# Mutating a minibinder against an HK97-gp10 tail component

A phenylalanine in a glycine-rich loop marked one end of this site on the bacteriophage HK97-gp10 tail component from Streptacidiphilus. From there, the site ran between a helix and several strands. All structures and binding outcomes here were computed, and none was measured at the bench.

Target (possibly one domain of the protein): MAFAYTFDLTRTEIEELLASASNFSGLFGGLKKKILASASARIAERNEGKVTVELSETGIRLTDDRGVRDMVWAKVHYVVERPGLWTTQDVEHGAAILPASAVPEEDRAALAEQLRAWVGGKYTVRDGGVGR

Starting 92-residue minibinder: GEKKEEIKEEAIELIRYLWYFIVDEDDAGKKEFKSYVKEAVAALKVLRALSKTEEQRERYKKLIKLIKGLKTKKYTREQRKEVMDDILKKLN

Predicted starting complex, target first:
Amino acid sequence: MAFAYTFDLTRTEIEELLASASNFSGLFGGLKKKILASASARIAERNEGKVTVELSETGIRLTDDRGVRDMVWAKVHYVVERPGLWTTQDVEHGAAILPASAVPEEDRAALAEQLRAWVGGKYTVRDGGVGR
Amino acid sequence: GEKKEEIKEEAIELIRYLWYFIVDEDDAGKKEFKSYVKEAVAALKVLRALSKTEEQRERYKKLIKLIKGLKTKKYTREQRKEVMDDILKKLN
């Protein structure tokens, strides 16, 4: 099974999405907020503009004007389902995102289930996930 | 029980956020880099203090040592990526 989606977000929209996806309450909330405030511009810069995202049993491929990021599930650290987006990262490419708004609502449960199957124990849901 | 697992997951989450800085920052933000390494150490010390077994306390002690090394050793960007990859693998 393969999934393909497209998004086109500005840096500001990605920064807002990352902030809204984060829970700043609790023990480490203040620290997370500081870190995100410092990191969000770089994450947004890497993921802004028109991006096509293809997901399959082997990994996630992101294609944009900067080129192709071909991230293999075996090499990613995590796939994290957050409010409003999925995030992942690996050593080579840094952070990548898939906004939930790019995924038709009827696809979201099937996508989440399939990602969990492909990624296994490295799949984590934070703060209720994308709201299936 | 569940509270301790939630605190552990929060600490791992913090380290997921820190990764964006530690591996991608060049010379810009060197003070922020060291500050965030200190915060990651503080988070792991909380996890160590909450651990019920000596095995888990030793695991966090080793992770604390690895993370401290990121600010005390002269690593290239690629070397930092390798160290941080190792740290993330050891958190699980």
């Amino acid at each position: 099974m393969a999934f393909a989606y497209t998004f086109d977000l500005t840096r500001t929209e990605i920064e807002e999405l990352l902030a809204s996806a984060s829970n700043f309450s609790g023990l480490f909330g203040g620290l997370k907020k500081k870190i995100l405030a410092s990191a969000s511009a770089r994450i947004a810069e890497r993921n802004e503009g028109k991006v096509t995202v293809e997901l399959s049993e082997t990994g996630i491929r992101l294609t944009d004007d900067r080129g192709v990021r071909d991230m293999v599930w075996a090499k990613v650290h995590y796939v994290v389902e957050r409010p409003g987006l999925w995030t992942t990262q690996d050593v080579e490419h840094g952070a990548a995102i898939l906004p939930a708004s790019a995924v038709p609502e009827e696809d979201r449960a099937a996508l989440a289930e399939q990602l969990r199957a492909w990624v296994g124990g490295k799949y984590t849901v934070r703060d209720g996930g994308v709201g299936r | 029980g569940e509270k301790k697992e939630e605190i552990k997951e929060e600490a791992i989450e913090l380290i997921r956020y820190l990764w964006y800085f530690i591996v991608d920052e060049d010379d810009a933000g060197k003070k922020e880099f060291k500050s965030y390494v200190k915060e990651a150490v503080a988070a792991l010390k909380v996890l160590r203090a909450l651990s019920k077994t000596e095995e888990q306390r030793e695991r966090y002690k080793k992770l604390i040592k690895l993370i401290k090394g990121l600010k005390t050793k002269k690593y290239t960007r690629e070397q930092r990526k390798e160290v941080m990859d190792d740290i993330l693998k050891k958190l699980n």

Each design mutated the baseline, meaning the best binder so far.

## Design 1: E9R+E10R+D24S

In the binder's first helix, E9 grazed target T124 and R126, while E10 lay against F28 and formed salt bridges with K32 and R126. Binder loop residue D24 paired with target R46. The variant was predicted to bind far less tightly than the baseline. No reliable pose emerged, plausibly because the mutations removed acids and added arginines opposite positive target residues.

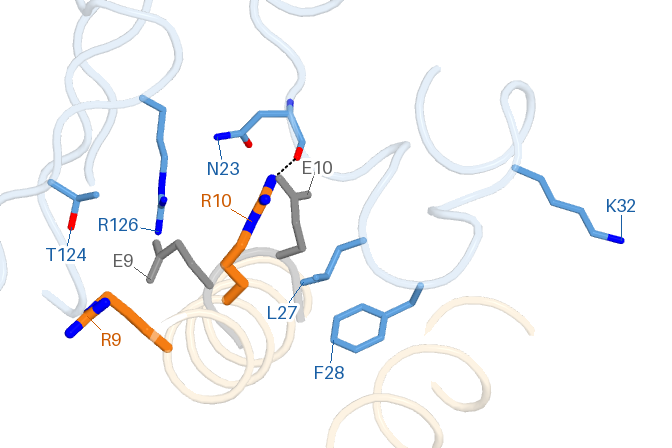
E9R and E10R near target F28, K32 and R126, with old side chains gray, new ones orange and target residues blue. Each close-up shows one of several predicted models, with close polar atoms joined by dashes; the text follows the consensus of the predictions, so the two can differ.

## Design 2: E10D

This mutation shortened the acid facing target F28, K32 and R126. Assessed computationally, the variant bound about as strongly as the baseline. Aspartate kept the same partners, suggesting that either acid could reach them. The starting binder stayed the baseline.

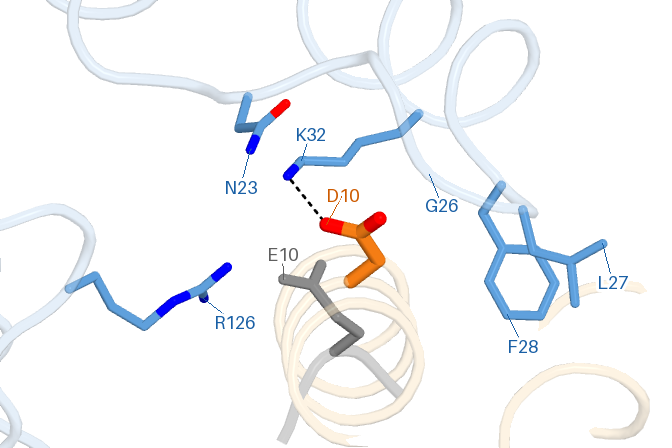
E10D beside target F28, K32 and R126.

## Design 3: I12R+E13W

In helix 1, I12 had no steady partner, while E13 formed a salt bridge with target R82 and touched R126. The model estimated that these mutations sharply diminished binding. It found no dependable pose. Losing an acid and adding a positive charge near target arginines could both have hurt.

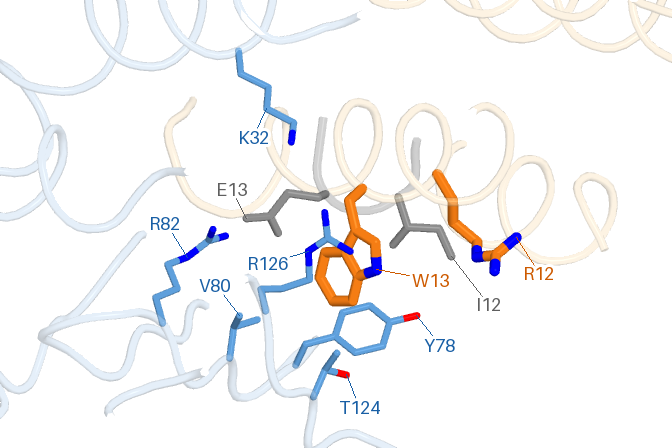
I12R and E13W near target V80, R82 and R126.

## Design 4: E13H+Y20N+K81E

E13 paired with target R82, Y20 nestled against I43 and A95 and hydrogen-bonded to Q89, and K81, in helix 4, touched V91. Modeling suggested that the binder lost much of its affinity. The pose was uncertain, so blame could not be assigned, though both an acid and a large ring were gone.

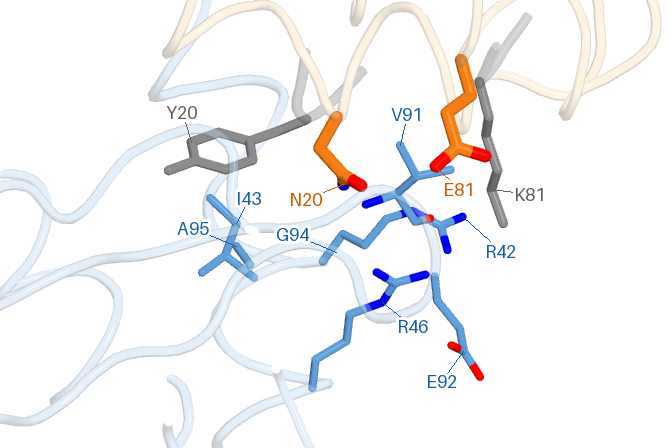
Y20N and K81E near target I43, V91 and A95, with the variant laid onto the earlier pose.

## Design 5: L18H+K81E

L18, in helix 1, touched target I35, and K81 touched V91. With both mutations introduced, predicted binding held roughly steady, and the baseline was kept. Each new side chain retained its partner. The tolerated charge reversal made K81E an unlikely main culprit in design 4.

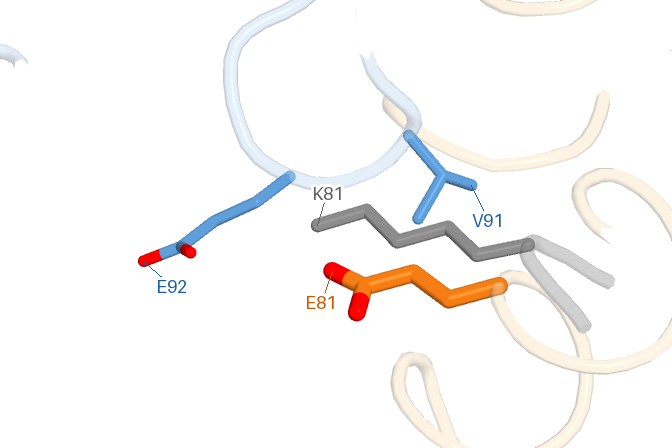
K81E beside target V91 and E92.

## Design 6: W19Y+Y20S

W19 rested on target H77, Q89 and V91, and Y20 on I43 and A95. After these mutations, predicted affinity was lower. Y19 still reached H77 and Q89. S20 retained a hydrogen bond to Q89 but gave up the nonpolar packing, a likely cost of removing the ring.

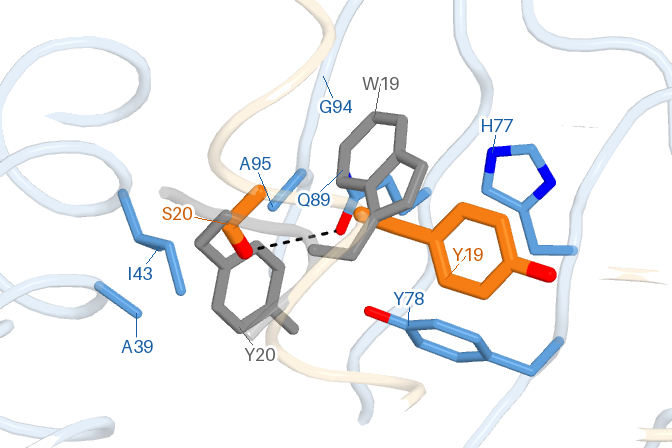
W19Y and Y20S among target I43, H77, Q89 and A95.

## Design 7: R16Y

R16, midway along helix 1, lay over target Y78 and V80, close to the positive R82. The variant complex was predicted to bind more tightly, and it became the baseline. The pose shifted, with tyrosine covering Y78, V80, T124 and R126. A neutral ring probably relieved repulsion while lying well against the strands.

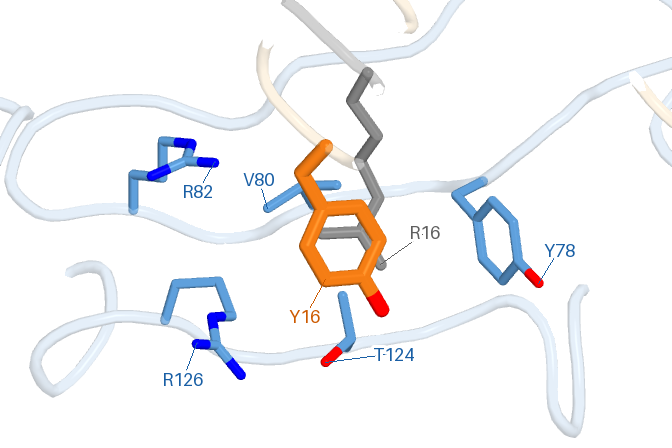
R16Y against target Y78, V80, R82, T124 and R126.

## Design 8: E10D+R77K

E10 now touched target G26 and F28 and paired with K32. Binder R77, in helix 4, leaned on target V91. In the model, the variant bound less strongly. D10 paired with K32 and R126 in a shifted pose, but K77 had no steady partner. Since E10D alone had been neutral earlier, the shorter lysine was the likelier cause.

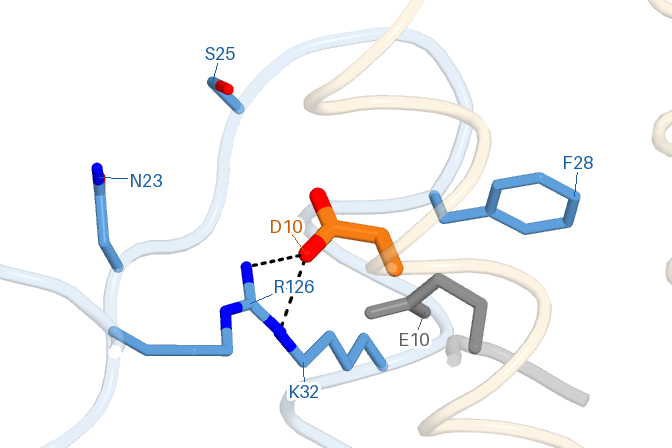
E10D near target F28, K32 and R126, with the old binder laid onto the new pose.

## Design 9: W19A+E39L

W19 contacted target H77 and Y78. E39, in helix 2, touched target L31 and formed a salt bridge with K34. The model estimated a large drop in binding. The pose moved, A19 only brushed Q89, and L39 met L31 and I35 but could not pair with K34. Either loss might have mattered.

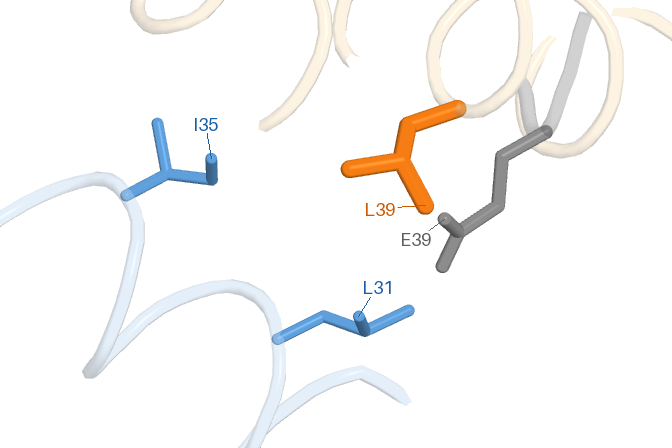
E39L near target L31 and I35, with the old binder laid onto the new pose.

## Design 10: E10D+Q79E+K81A

E10 sat by target G26, F28 and K32. In helix 4, Q79 had no steady partner and K81 touched target H77. Modeling suggested that the binder gained affinity, and all three mutations were carried forward. D10 held F28 and K32, E79 stayed off the interface, and A81 skimmed H77 and V91. A more negative binder may have suited this basic site, but no mutation could be credited alone.

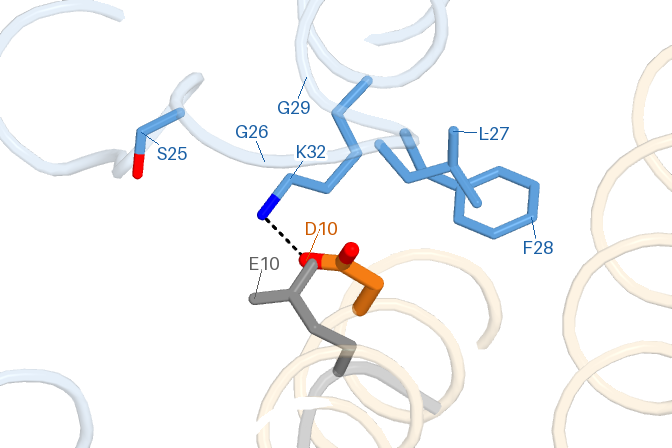
E10D beside target G26, F28 and K32.

## Design 11: E6M

E6, early in helix 1, only grazed target G26. When methionine was introduced, predicted binding declined steeply. M6 found no steady partner, the pose shifted, and binder Y16 lost target V80. The old contact hardly explained so large an effect, though the lost negative charge may have contributed.

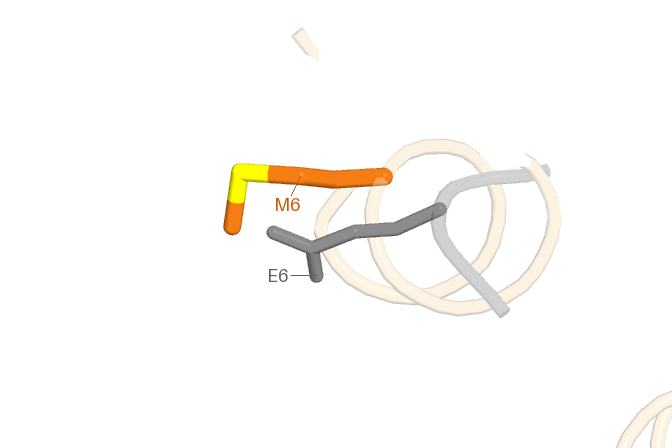
E6M, with the old binder laid onto the new pose and no target residue close enough to draw.

## Design 12: Y17M+W19Y+F21E

Y17 hydrogen-bonded to target S22 and lay against K32, I35 and L36. W19 spanned target H77, Y78 and Q89 through V91, while F21 covered I35, S38, A39 and R42. After these mutations, computed affinity was much lower. In a shifted pose, M17 kept the packing without the hydrogen bond, and Y19 touched H77 and V91. E21 paired with R42, probably a poor exchange for a ring on the target helix.

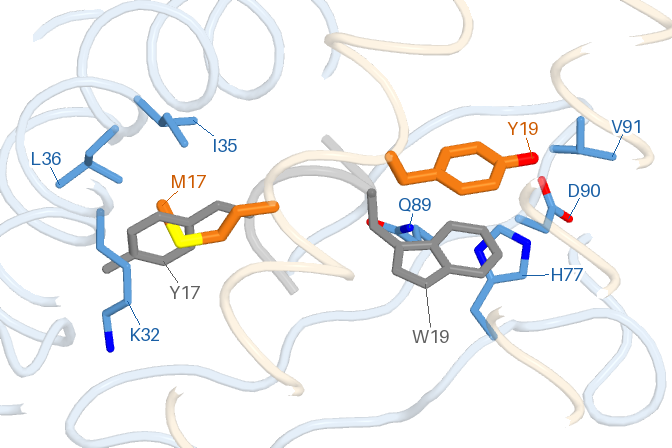
Y17M and W19Y near target I35, L36, H77 and V91.

## Design 13: Y20W+L88G

Y20 fitted among target L36, A39, I43 and A95, and L88, in helix 4, touched Y78. The resulting complex was predicted to be far weaker. W20 lay against R46 and G94 instead, perhaps too bulky for the tyrosine's space. G88 lost its contact and may also have loosened its helix.

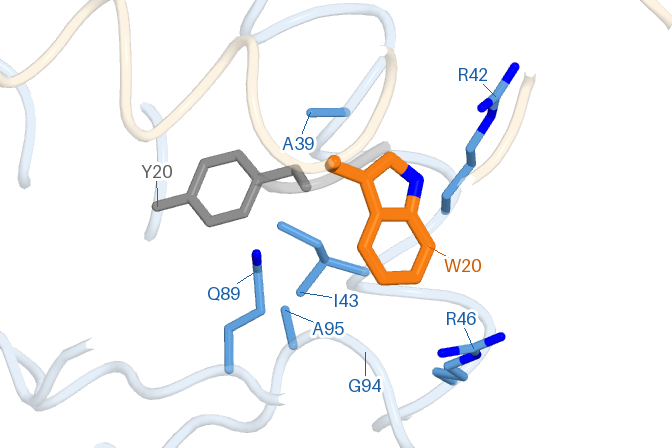
Y20W among target I43, R46, G94 and A95.

## Design 14: F21K+V46I

F21 covered the target helix from I35 to R42, and V46, in helix 2, touched target F28. The variant was assessed as binding less strongly in the model. I46 still met F28, while K21 touched I35 and hydrogen-bonded to S38. As with F21E, a charged chain seemed a poor substitute for the ring.

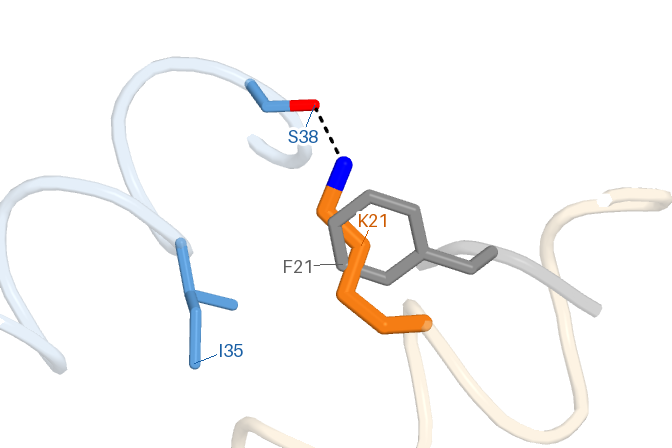
F21K beside target I35 and S38, with the old binder laid onto the new pose.

## Design 15: A43G+I67L

A43, in helix 2, touched target F28, whereas I67, in helix 3, had no steady partner. The model estimated that these mutations boosted binding, and both joined the baseline. G43 only brushed target L27 and F28, and L67 remained off the interface. Binder D10 gained a hydrogen bond to the target L27 backbone. Extra room may have let that loop settle, but neither mutation was tested alone.

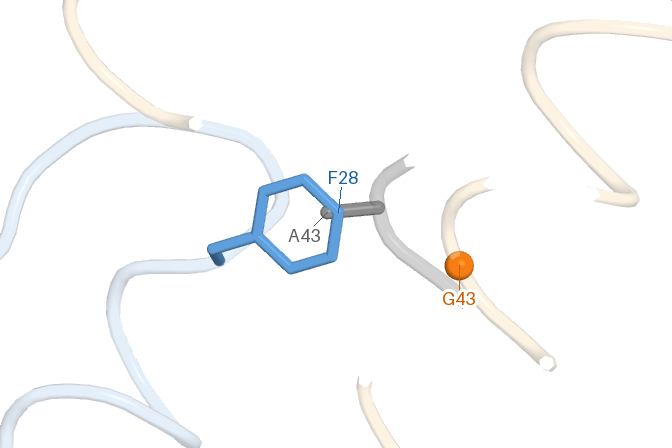
A43G beside target F28.

## Design 16: W19A+G29A

W19 spread over target H77, Y78 and Q89 through V91. Binder G29, in helix 2, grazed target R42. Modeling suggested a gain in affinity, and this became the baseline. A19 touched Y78 and made a backbone hydrogen bond to Q89, while binder I22 and A81 settled against H77. A29 still only grazed R42 but may have steadied its helix. Tryptophan was evidently dispensable here, casting suspicion on E39L in design 9, though the baselines differed.

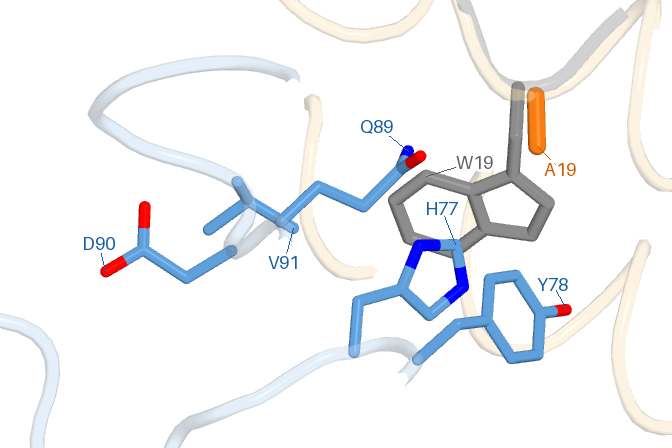
W19A near target H77, Y78, Q89 and V91.

## Design 17: Y20S+R77D

Y20 sat among target L36, A39, I43 and A95. Binder R77 touched target V91 and hydrogen-bonded to its backbone. With these mutations introduced, predicted binding fell sharply. S20 hardly reached A39 and Q89, and D77 touched V91 without the hydrogen bond. Both losses plausibly contributed.

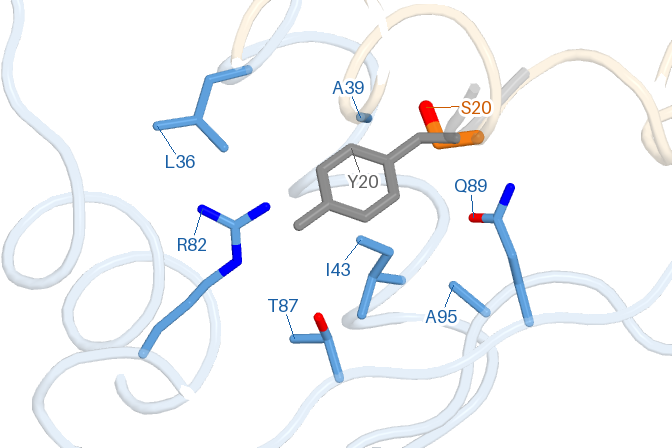
Y20S among target L36, A39, I43, Q89 and A95.

## What the target wants

Design 16 was the best overall, with a confidently modelled interface and far stronger predicted binding than the start. It carried E10D+R16Y+W19A+G29A+A43G+I67L+Q79E+K81A.

Final sequence: GEKKEEIKEDAIELIYYLAYFIVDEDDAAKKEFKSYVKEAVAGLKVLRALSKTEEQRERYKKLIKLLKGLKTKKYTREERAEVMDDILKKLN

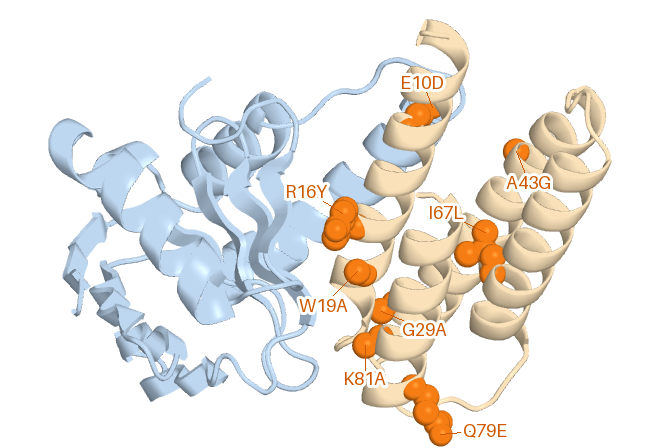
The final complex, with the target pale blue, the binder pale orange and mutated side chains as orange spheres.

The predictions favored a first helix bearing aromatic rings: binder Y16 over target Y78 and V80, Y17 against I35 and L36, Y20 by I43 and A95, and F21 along I35 to A39. Only R16Y was isolated as a gain. Every replacement at 20 or 21 came in a losing design, always alongside other mutations. Position 19 could be small, and binder A11, L14, L44 and L47 supplied nonpolar contacts to target F28.

Around that core, the predictions favored acids facing the target's positive residues: binder E9 and E13 toward R126 and R82, either acid at 10 toward K32, D24 toward R42 and R46, and E39 toward K34. They also favored keeping binder E6, and R77 beside target V91. The changes to avoid, by these predictions, were stripping those acids, placing positive charge near the target's arginines, shrinking or enlarging Y20, and putting a charge in place of F21.